A histidine on the C-terminal helix of the alphaproteobacterial toxin CcdB marked this site, which ran from that helix across neighbouring strands to a loop rich in leucine and valine. The starting binder was a 78-residue minibinder. All structures and binding outcomes here were computed, and none was measured.

Target: MAQFDVHRNLSGDERVPFLLDVQSPVLSSLKTRVVIPVVPLSEYPVPMSRINPVVEIAGVAYVLATTELAGAPATLLGEIVASLSDKRHDIVNAIDFLHQGY

Starting binder: SDADLSEEDRKVLERFVELLKQLYKRFGVKMKSEKTIRRIARKALAQYKERMKGVKDKEDRRMAIVFLAHIFFALYKN

The predicted pose of the binder on its target:
Amino acid sequence: MAQFDVHRNLSGDERVPFLLDVQSPVLSSLKTRVVIPVVPLSEYPVPMSRINPVVEIAGVAYVLATTELAGAPATLLGEIVASLSDKRHDIVNAIDFLHQGY
Amino acid sequence: SDADLSEEDRKVLERFVELLKQLYKRFGVKMKSEKTIRRIARKALAQYKERMKGVKDKEDRRMAIVFLAHIFFALYKN
């Protein structure tokens, strides 16, 4: 698994179909992964553009729920369905903005 | 003790303390004492120092601080 891979969410929460793995490679041996929930745009109608990037996975629009970034057990990360490595800058900027308060 | 840390390590420690406090507030978890938060932050600092050996990229180093704060918050929130 690589940083910025999008995984199926195995938690059973149908409202969150995917988890974006943002964990740094140097931390990859830890059993806890840092993830961002990936939710359908229809369930997140007012994304804040800097904090909540909108992405396309298999032709469908999703929102990165960056405010819900959290450590999760690696066992919740299922099949890889996409990579968002080409959006690293946008994702890192959203994470930075959330943790620096502006 | 914190007094034995290099200036750089002390700055990273204080960043962990600040991030942990933000996480207690964000997730609505009852704030632990300053002493407890600093103990957790020292554990995160130890992992940071070990994991950042040979890592030069400033963005990678900054993100590791954020990620370790979330990892240790999840592990020690009770």
């Amino acid at each position: 698994m690589a940083q910025f891979d999008v995984h199926r969410n195995l938690s059973g929460d149908e409202r969150v179909p995917f988890l974006l793995d943002v964990q740094s490679p140097v931390l990859s041996s830890l059993k806890t992964r840092v993830v961002i929930p990936v939710v359908p745009l229809s369930e997140y109608p007012v994304p804040m553009s800097r904090i909540n990037p909108v992405v396309e996975i298999a032709g469908v629009a999703y929102v990165l729920a960056t405010t819900e970034l959290a450590g999760a057990p690696a066992t919740l990360l299922g099949e890889i369905v996409a990579s968002l490595s080409d959006k690293r800058h946008d994702i890192v900027n959203a994470i930075d903005f959330l943790h620096q308060g502006y | 003790s914190d007094a034995d840390l290099s200036e750089e390590d002390r700055k990273v420690l204080e960043r962990f303390v600040e991030l942990l406090k933000q996480l207690y507030k964000r997730f609505g978890v009852k704030m632990k004492s300053e002493k407890t938060i600093r103990r957790i932050a020292r554990k995160a600092l130890a992992q940071y120092k070990e994991r950042m050996k040979g890592v030069k990229d400033k963005e990678d180093r900054r993100m590791a601080i954020v990620f370790l704060a979330h990892i240790f918050f999840a592990l020690y929130k009770n």

Binder R15, L19, Q22, R26, V66 and H70 surrounded that histidine, target H99. Binder helix 2 met the loop at target V26, L27, S29 and L30, while helix 3 lay across the site, with F67 among the target's nonpolar side chains. Each candidate was made from the parent, the best design so far, and compared with it.

The R26E+A64V variant was predicted to lose affinity. On helix 1, R26 had rested on target L98 and hydrogen-bonded to H99; the shorter glutamate only grazed target T67. On helix 3, V64 gained contact with target V26 and L27, but binder M52 lost target V26 and D60 lost its salt bridge to target R88.

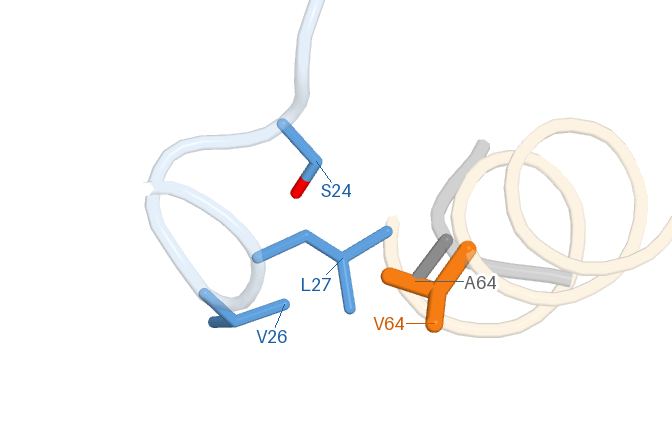
A64V beside target S24, V26 and L27, with the old side chain gray, the new one orange and target residues blue. Here and below, any dashes link polar atoms that lie close in one sampled model; the text counts only contacts that most of the models share.

The E59L+A64R variant was predicted to engage the target far less strongly than the parent. No reliable binding geometry emerged. Leucine could not keep the salt bridge from binder E59 to target R88, and arginine may have been too bulky beside target L27.

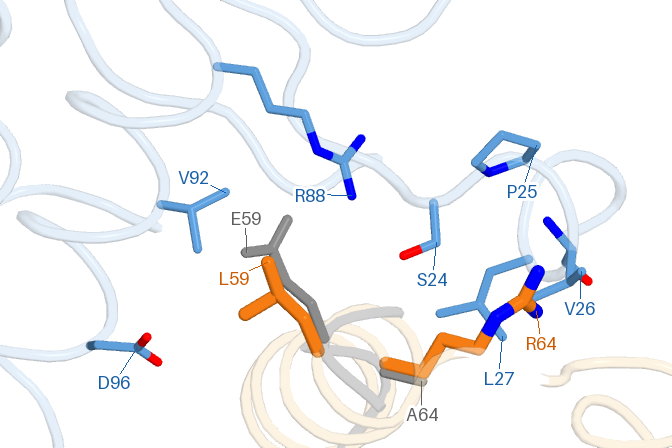
E59L+A64R laid onto the parent's pose, near target V26, L27, R88 and V92.

R62I+A74M made the binder far inferior to the parent in predicted binding, with its placement uncertain. Both edits lay on helix 3. Isoleucine removed the charge paired with target D96, and methionine added bulk where alanine had skimmed target G71; either could have been responsible.

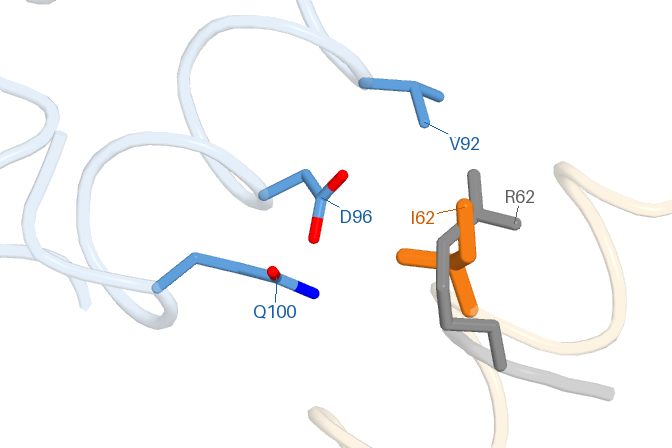
R62I with target V92, D96 and Q100.

With E34D+I65V, predicted affinity was roughly preserved. Neither position, on helices 2 and 3 respectively, held a steady target contact before or after, which probably explained the tolerance. Binder F67 picked up target L27, but the parent stayed.

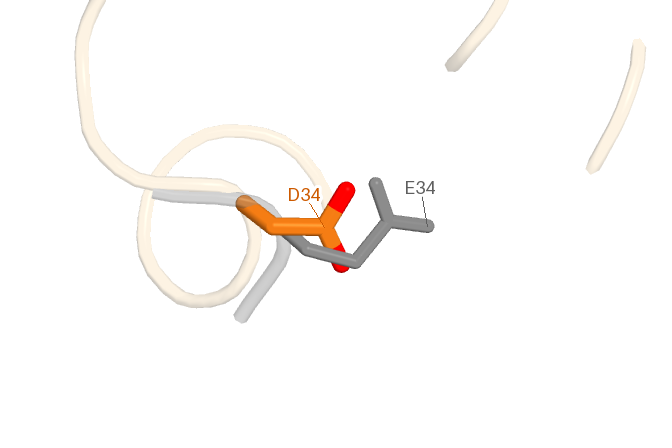
E34D, with no target residue close enough to be drawn.

The F27I+E59Y variant lost affinity in the model. On helix 1, isoleucine gave up the light contact of F27 with target L69 and A70. Y59 still leaned on target V92 but formed no salt bridge to R88. Binder L19 and R26 also lost their packing against target H99 and L98, respectively.

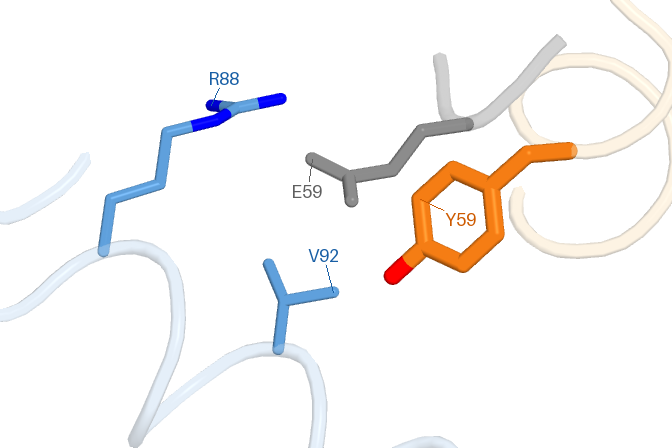
E59Y with target R88 and V92.

The D60E+H70L variant was computed to engage the target much less strongly than the parent. E60 lost the aspartate's salt bridge to target R88. L70 kept target L69 and added V34, but could not hydrogen-bond to H99 as the histidine had. Extra nonpolar contact apparently did not replace these polar links.

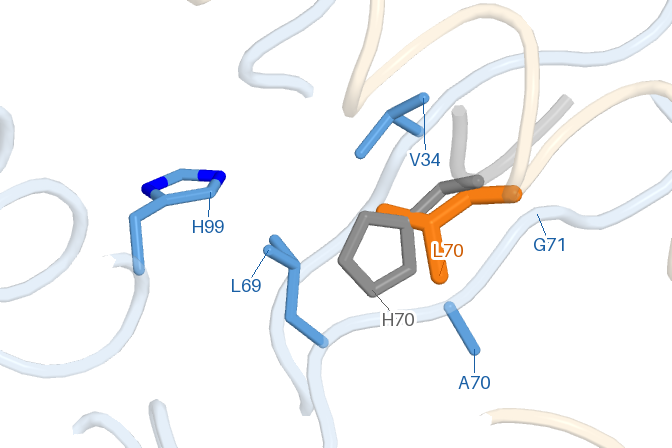
H70L with target V34, L69 and H99.

For predicted binding, F27L+E59D left the binder well below the parent. Binder L27 only brushed target E68. D59 kept its charge but held no steady contact, presumably lacking the reach of glutamate. Binder D60 also parted from target R88, and M63 from target V92.

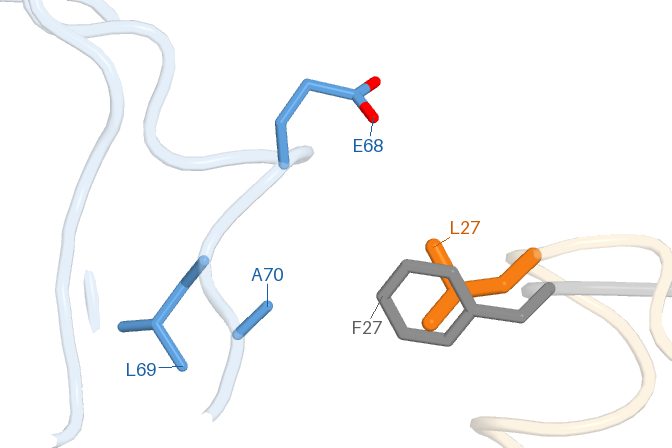
F27L with target E68, L69 and A70.

Where F27N+V66S was made, predicted affinity fell steeply, and the model found no dependable arrangement. On helix 3, V66 had sat against target H99, and serine offered less surface to cover that ring. The loss of the phenylalanine may also have mattered.

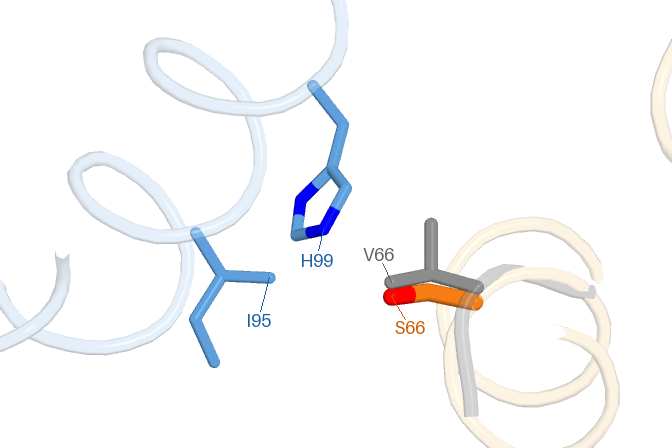
V66S laid onto the parent's pose, with target I95 and H99.

The Q47Y+F67A variant was predicted to lose much of its affinity. On helix 2, tyrosine settled against target L27 and L30, although binder R51 lost L30. F67 had filled the space among target V22, S24, V34 and I95, whereas alanine reached only V34, probably leaving a cavity.

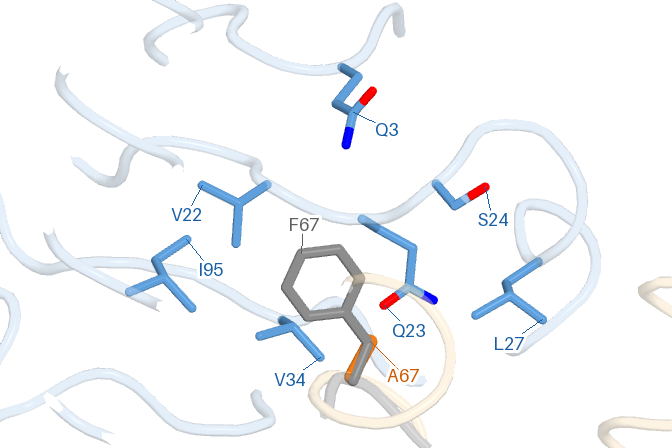
F67A with target V22, S24, V34 and I95.

The E18A+F67Q variant was predicted to engage the target more strongly than the parent. Position 18, on helix 1, had no steady contact either way. Q67 hydrogen-bonded to the backbone of target V22 and S24 and to the S24 side chain, while fitting against Q23 and V34. Its amide satisfied polar groups that a phenyl ring could not, a likely source of the gain, though the edits were not separated. The salt bridge from binder D60 to target R88 disappeared, so it was evidently dispensable here. This candidate became the parent.

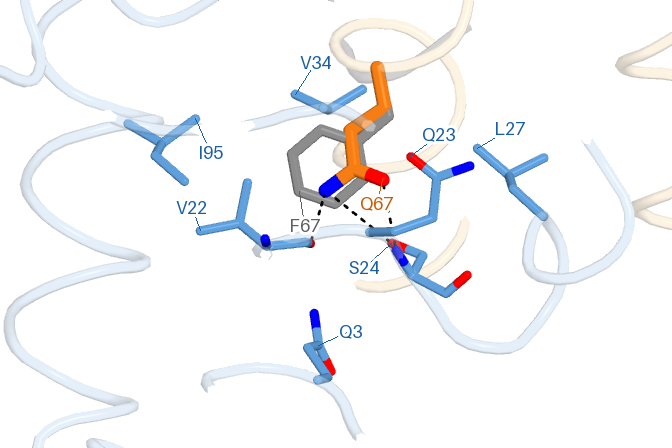
F67Q with target V22, Q23, S24 and V34.

R62H+Q67N made the binder far inferior to the parent in modelled binding, and its position could not be trusted. Asparagine kept the amide but was perhaps too short to reach the backbone of target V22 and S24. Histidine, shorter than arginine and mostly neutral, was a poor partner for target D96.

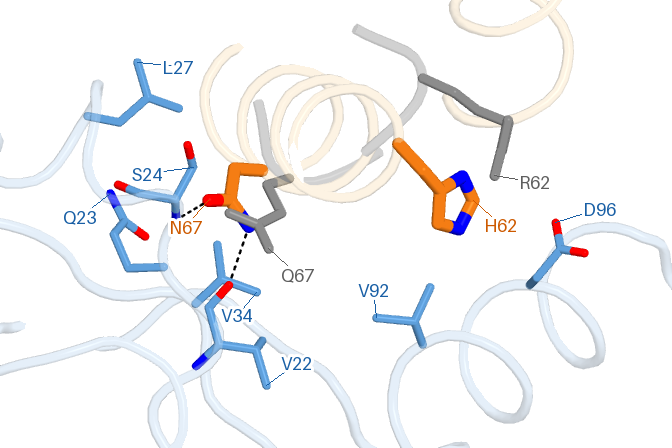
R62H+Q67N with target V22, S24 and D96.

With R15S+Q67M, predicted affinity declined. Binder R15, by now only grazing target H99, became a serine touching target Y102. Methionine lay against target V22 and V34 but made none of the glutamine's hydrogen bonds, suggesting that similar size was not enough in this pocket.

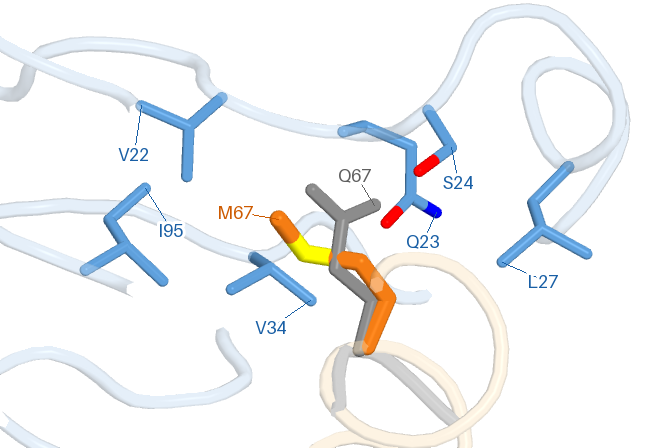
Q67M with target V22, Q23, S24 and V34.

The R26Q+V66D variant suffered a large predicted loss of affinity, with no well-defined complex. Glutamine shortened the side chain that had rested on target L98. Aspartate put a charge where valine had covered target H99, and burying it would probably have been costly.

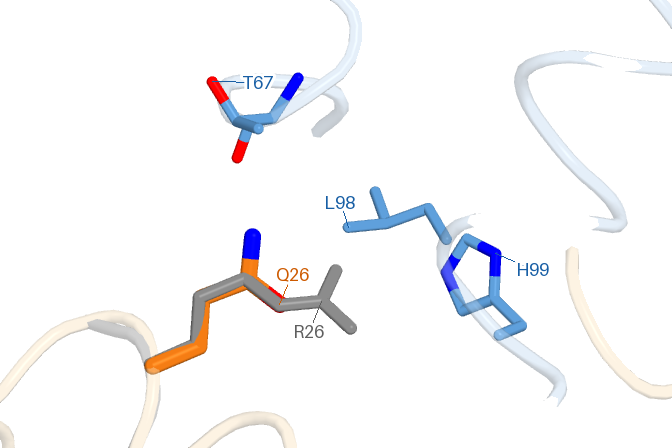
R26Q laid onto the parent's pose, with target T67, L98 and H99.

The Q47F+L68F variant was expected to engage the target far less strongly than the parent, and its docking was unresolved. Q47 had skimmed target L30, and L68, on helix 3, had nestled against target L27. Aromatic rings at both positions may have crowded this loop.

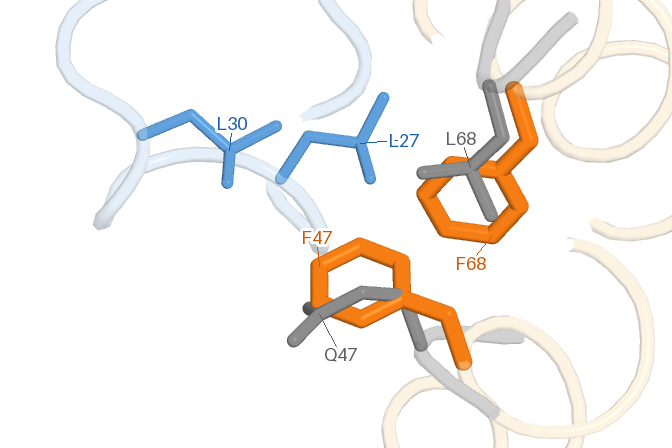
Q47F+L68F with target L27 and L30.

In predicted binding, R26Y+L75F placed the binder far behind the parent. Rigid rings replaced the flexible arginine at target L98 and the helix 3 leucine near target T32. With no credible pose to inspect, the cause remained open.

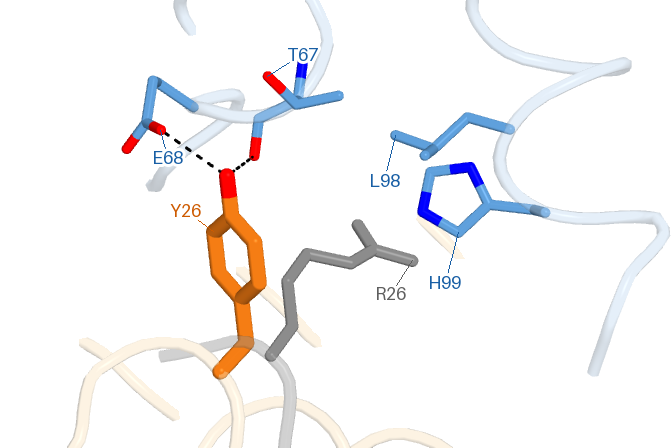
R26Y with target T67, E68, L98 and H99.

Where Q22M+F27K was made, predicted affinity climbed. M22 lay against target Y102, which glutamine had only brushed, and K27 hydrogen-bonded to the backbone of target L69, where phenylalanine had made glancing contact. Binder A18 now met Y102 too, and R15 bonded to its backbone, although R26 lost its packing against target L98. Helix 1 seemed better anchored, through either edit or both. This candidate became the parent.

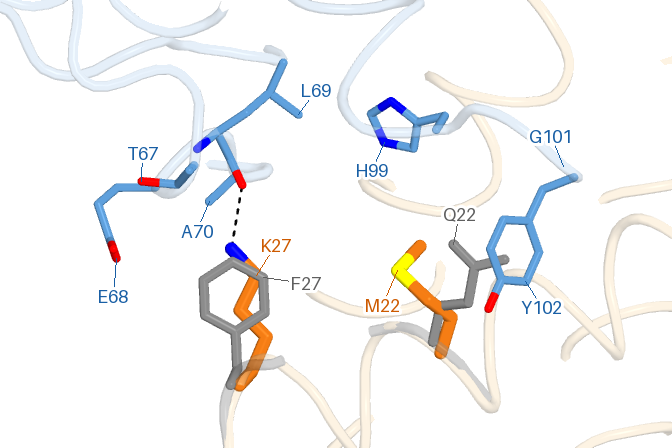
Q22M+F27K with target E68, L69, H99 and Y102.

The R26N+Q67R variant was predicted to lose affinity heavily, and no convincing complex formed. R26 had been hydrogen-bonding to the backbone of target L98, probably beyond the reach of asparagine. Arginine at 67 brought length and charge into the pocket at target V22 and S24, where the neutral amide had fitted.

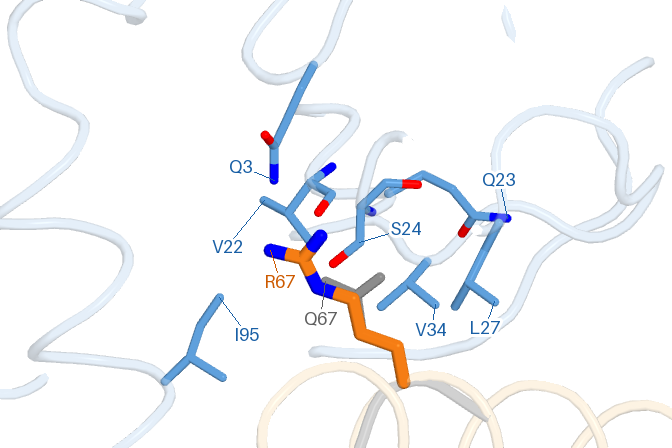
Q67R laid onto the parent's pose, with target V22, Q23, S24 and V34.

The E59F+L68A variant engaged the target much less strongly than the parent in the prediction. In this parent, E59 sat near the like charge of target D96; phenylalanine removed that repulsion and contacted V92 and D96. Alanine, however, nearly lost target L27, while binder R51 lost target L30 and Q67 its bond to the target S24 side chain. A loosened hold on the loop plausibly outweighed any relief.

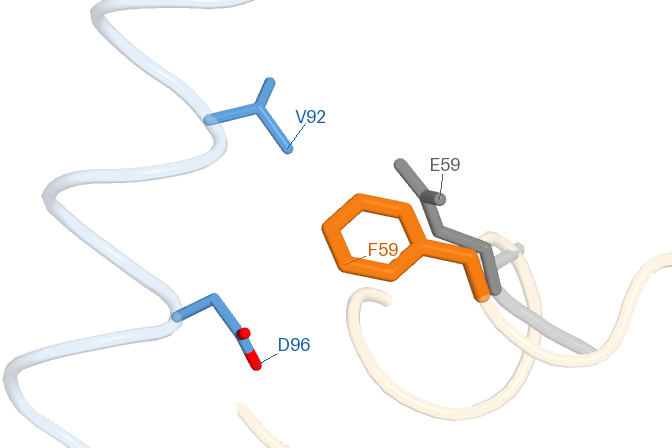
E59F with target V92 and D96.

The best design overall carried E18A+Q22M+F27K+F67Q. It was predicted to bind far better than the start, with a confidently modelled interface.

Final binder: SDADLSEEDRKVLERFVALLKMLYKRKGVKMKSEKTIRRIARKALAQYKERMKGVKDKEDRRMAIVQLAHIFFALYKN

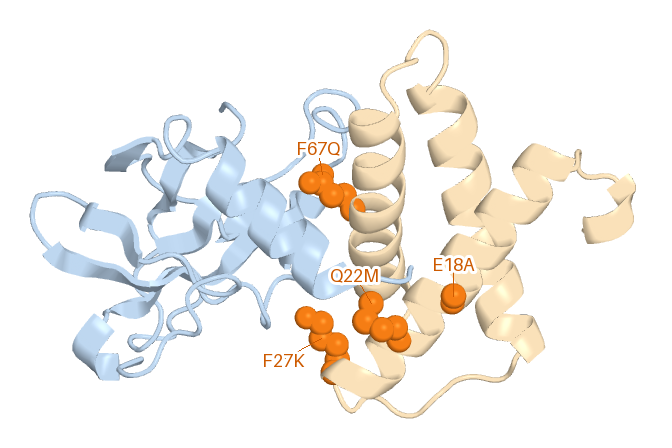
The whole final complex, with the target pale blue, the binder pale orange and side chains that differ from the start as orange spheres.

The predictions favored a neutral amide of glutamine's length at binder position 67, bonding to target V22 and S24. They favored nonpolar A18, L19 and M22 around target Y102, with long, basic R15, R26 and K27 reaching the backbone of target Y102, L98 and L69, respectively. Target H99 was suited by a small nonpolar side chain at binder 66 and a hydrogen-bonding histidine at 70, and target D96 by arginine at 62. Binder R51, M52 and L68 held the target's loop, while M63 covered target I95 and I71 covered target T32 and V34.

The changes to avoid were shortening binder 26 or 62, making 66 polar, enlarging 64, shrinking or enlarging 68, and giving 67 a shorter, charged or purely nonpolar side chain. Every replacement of binder E59 also came with weaker predicted binding. Because edits always came in pairs, each of these preferences remained an inference.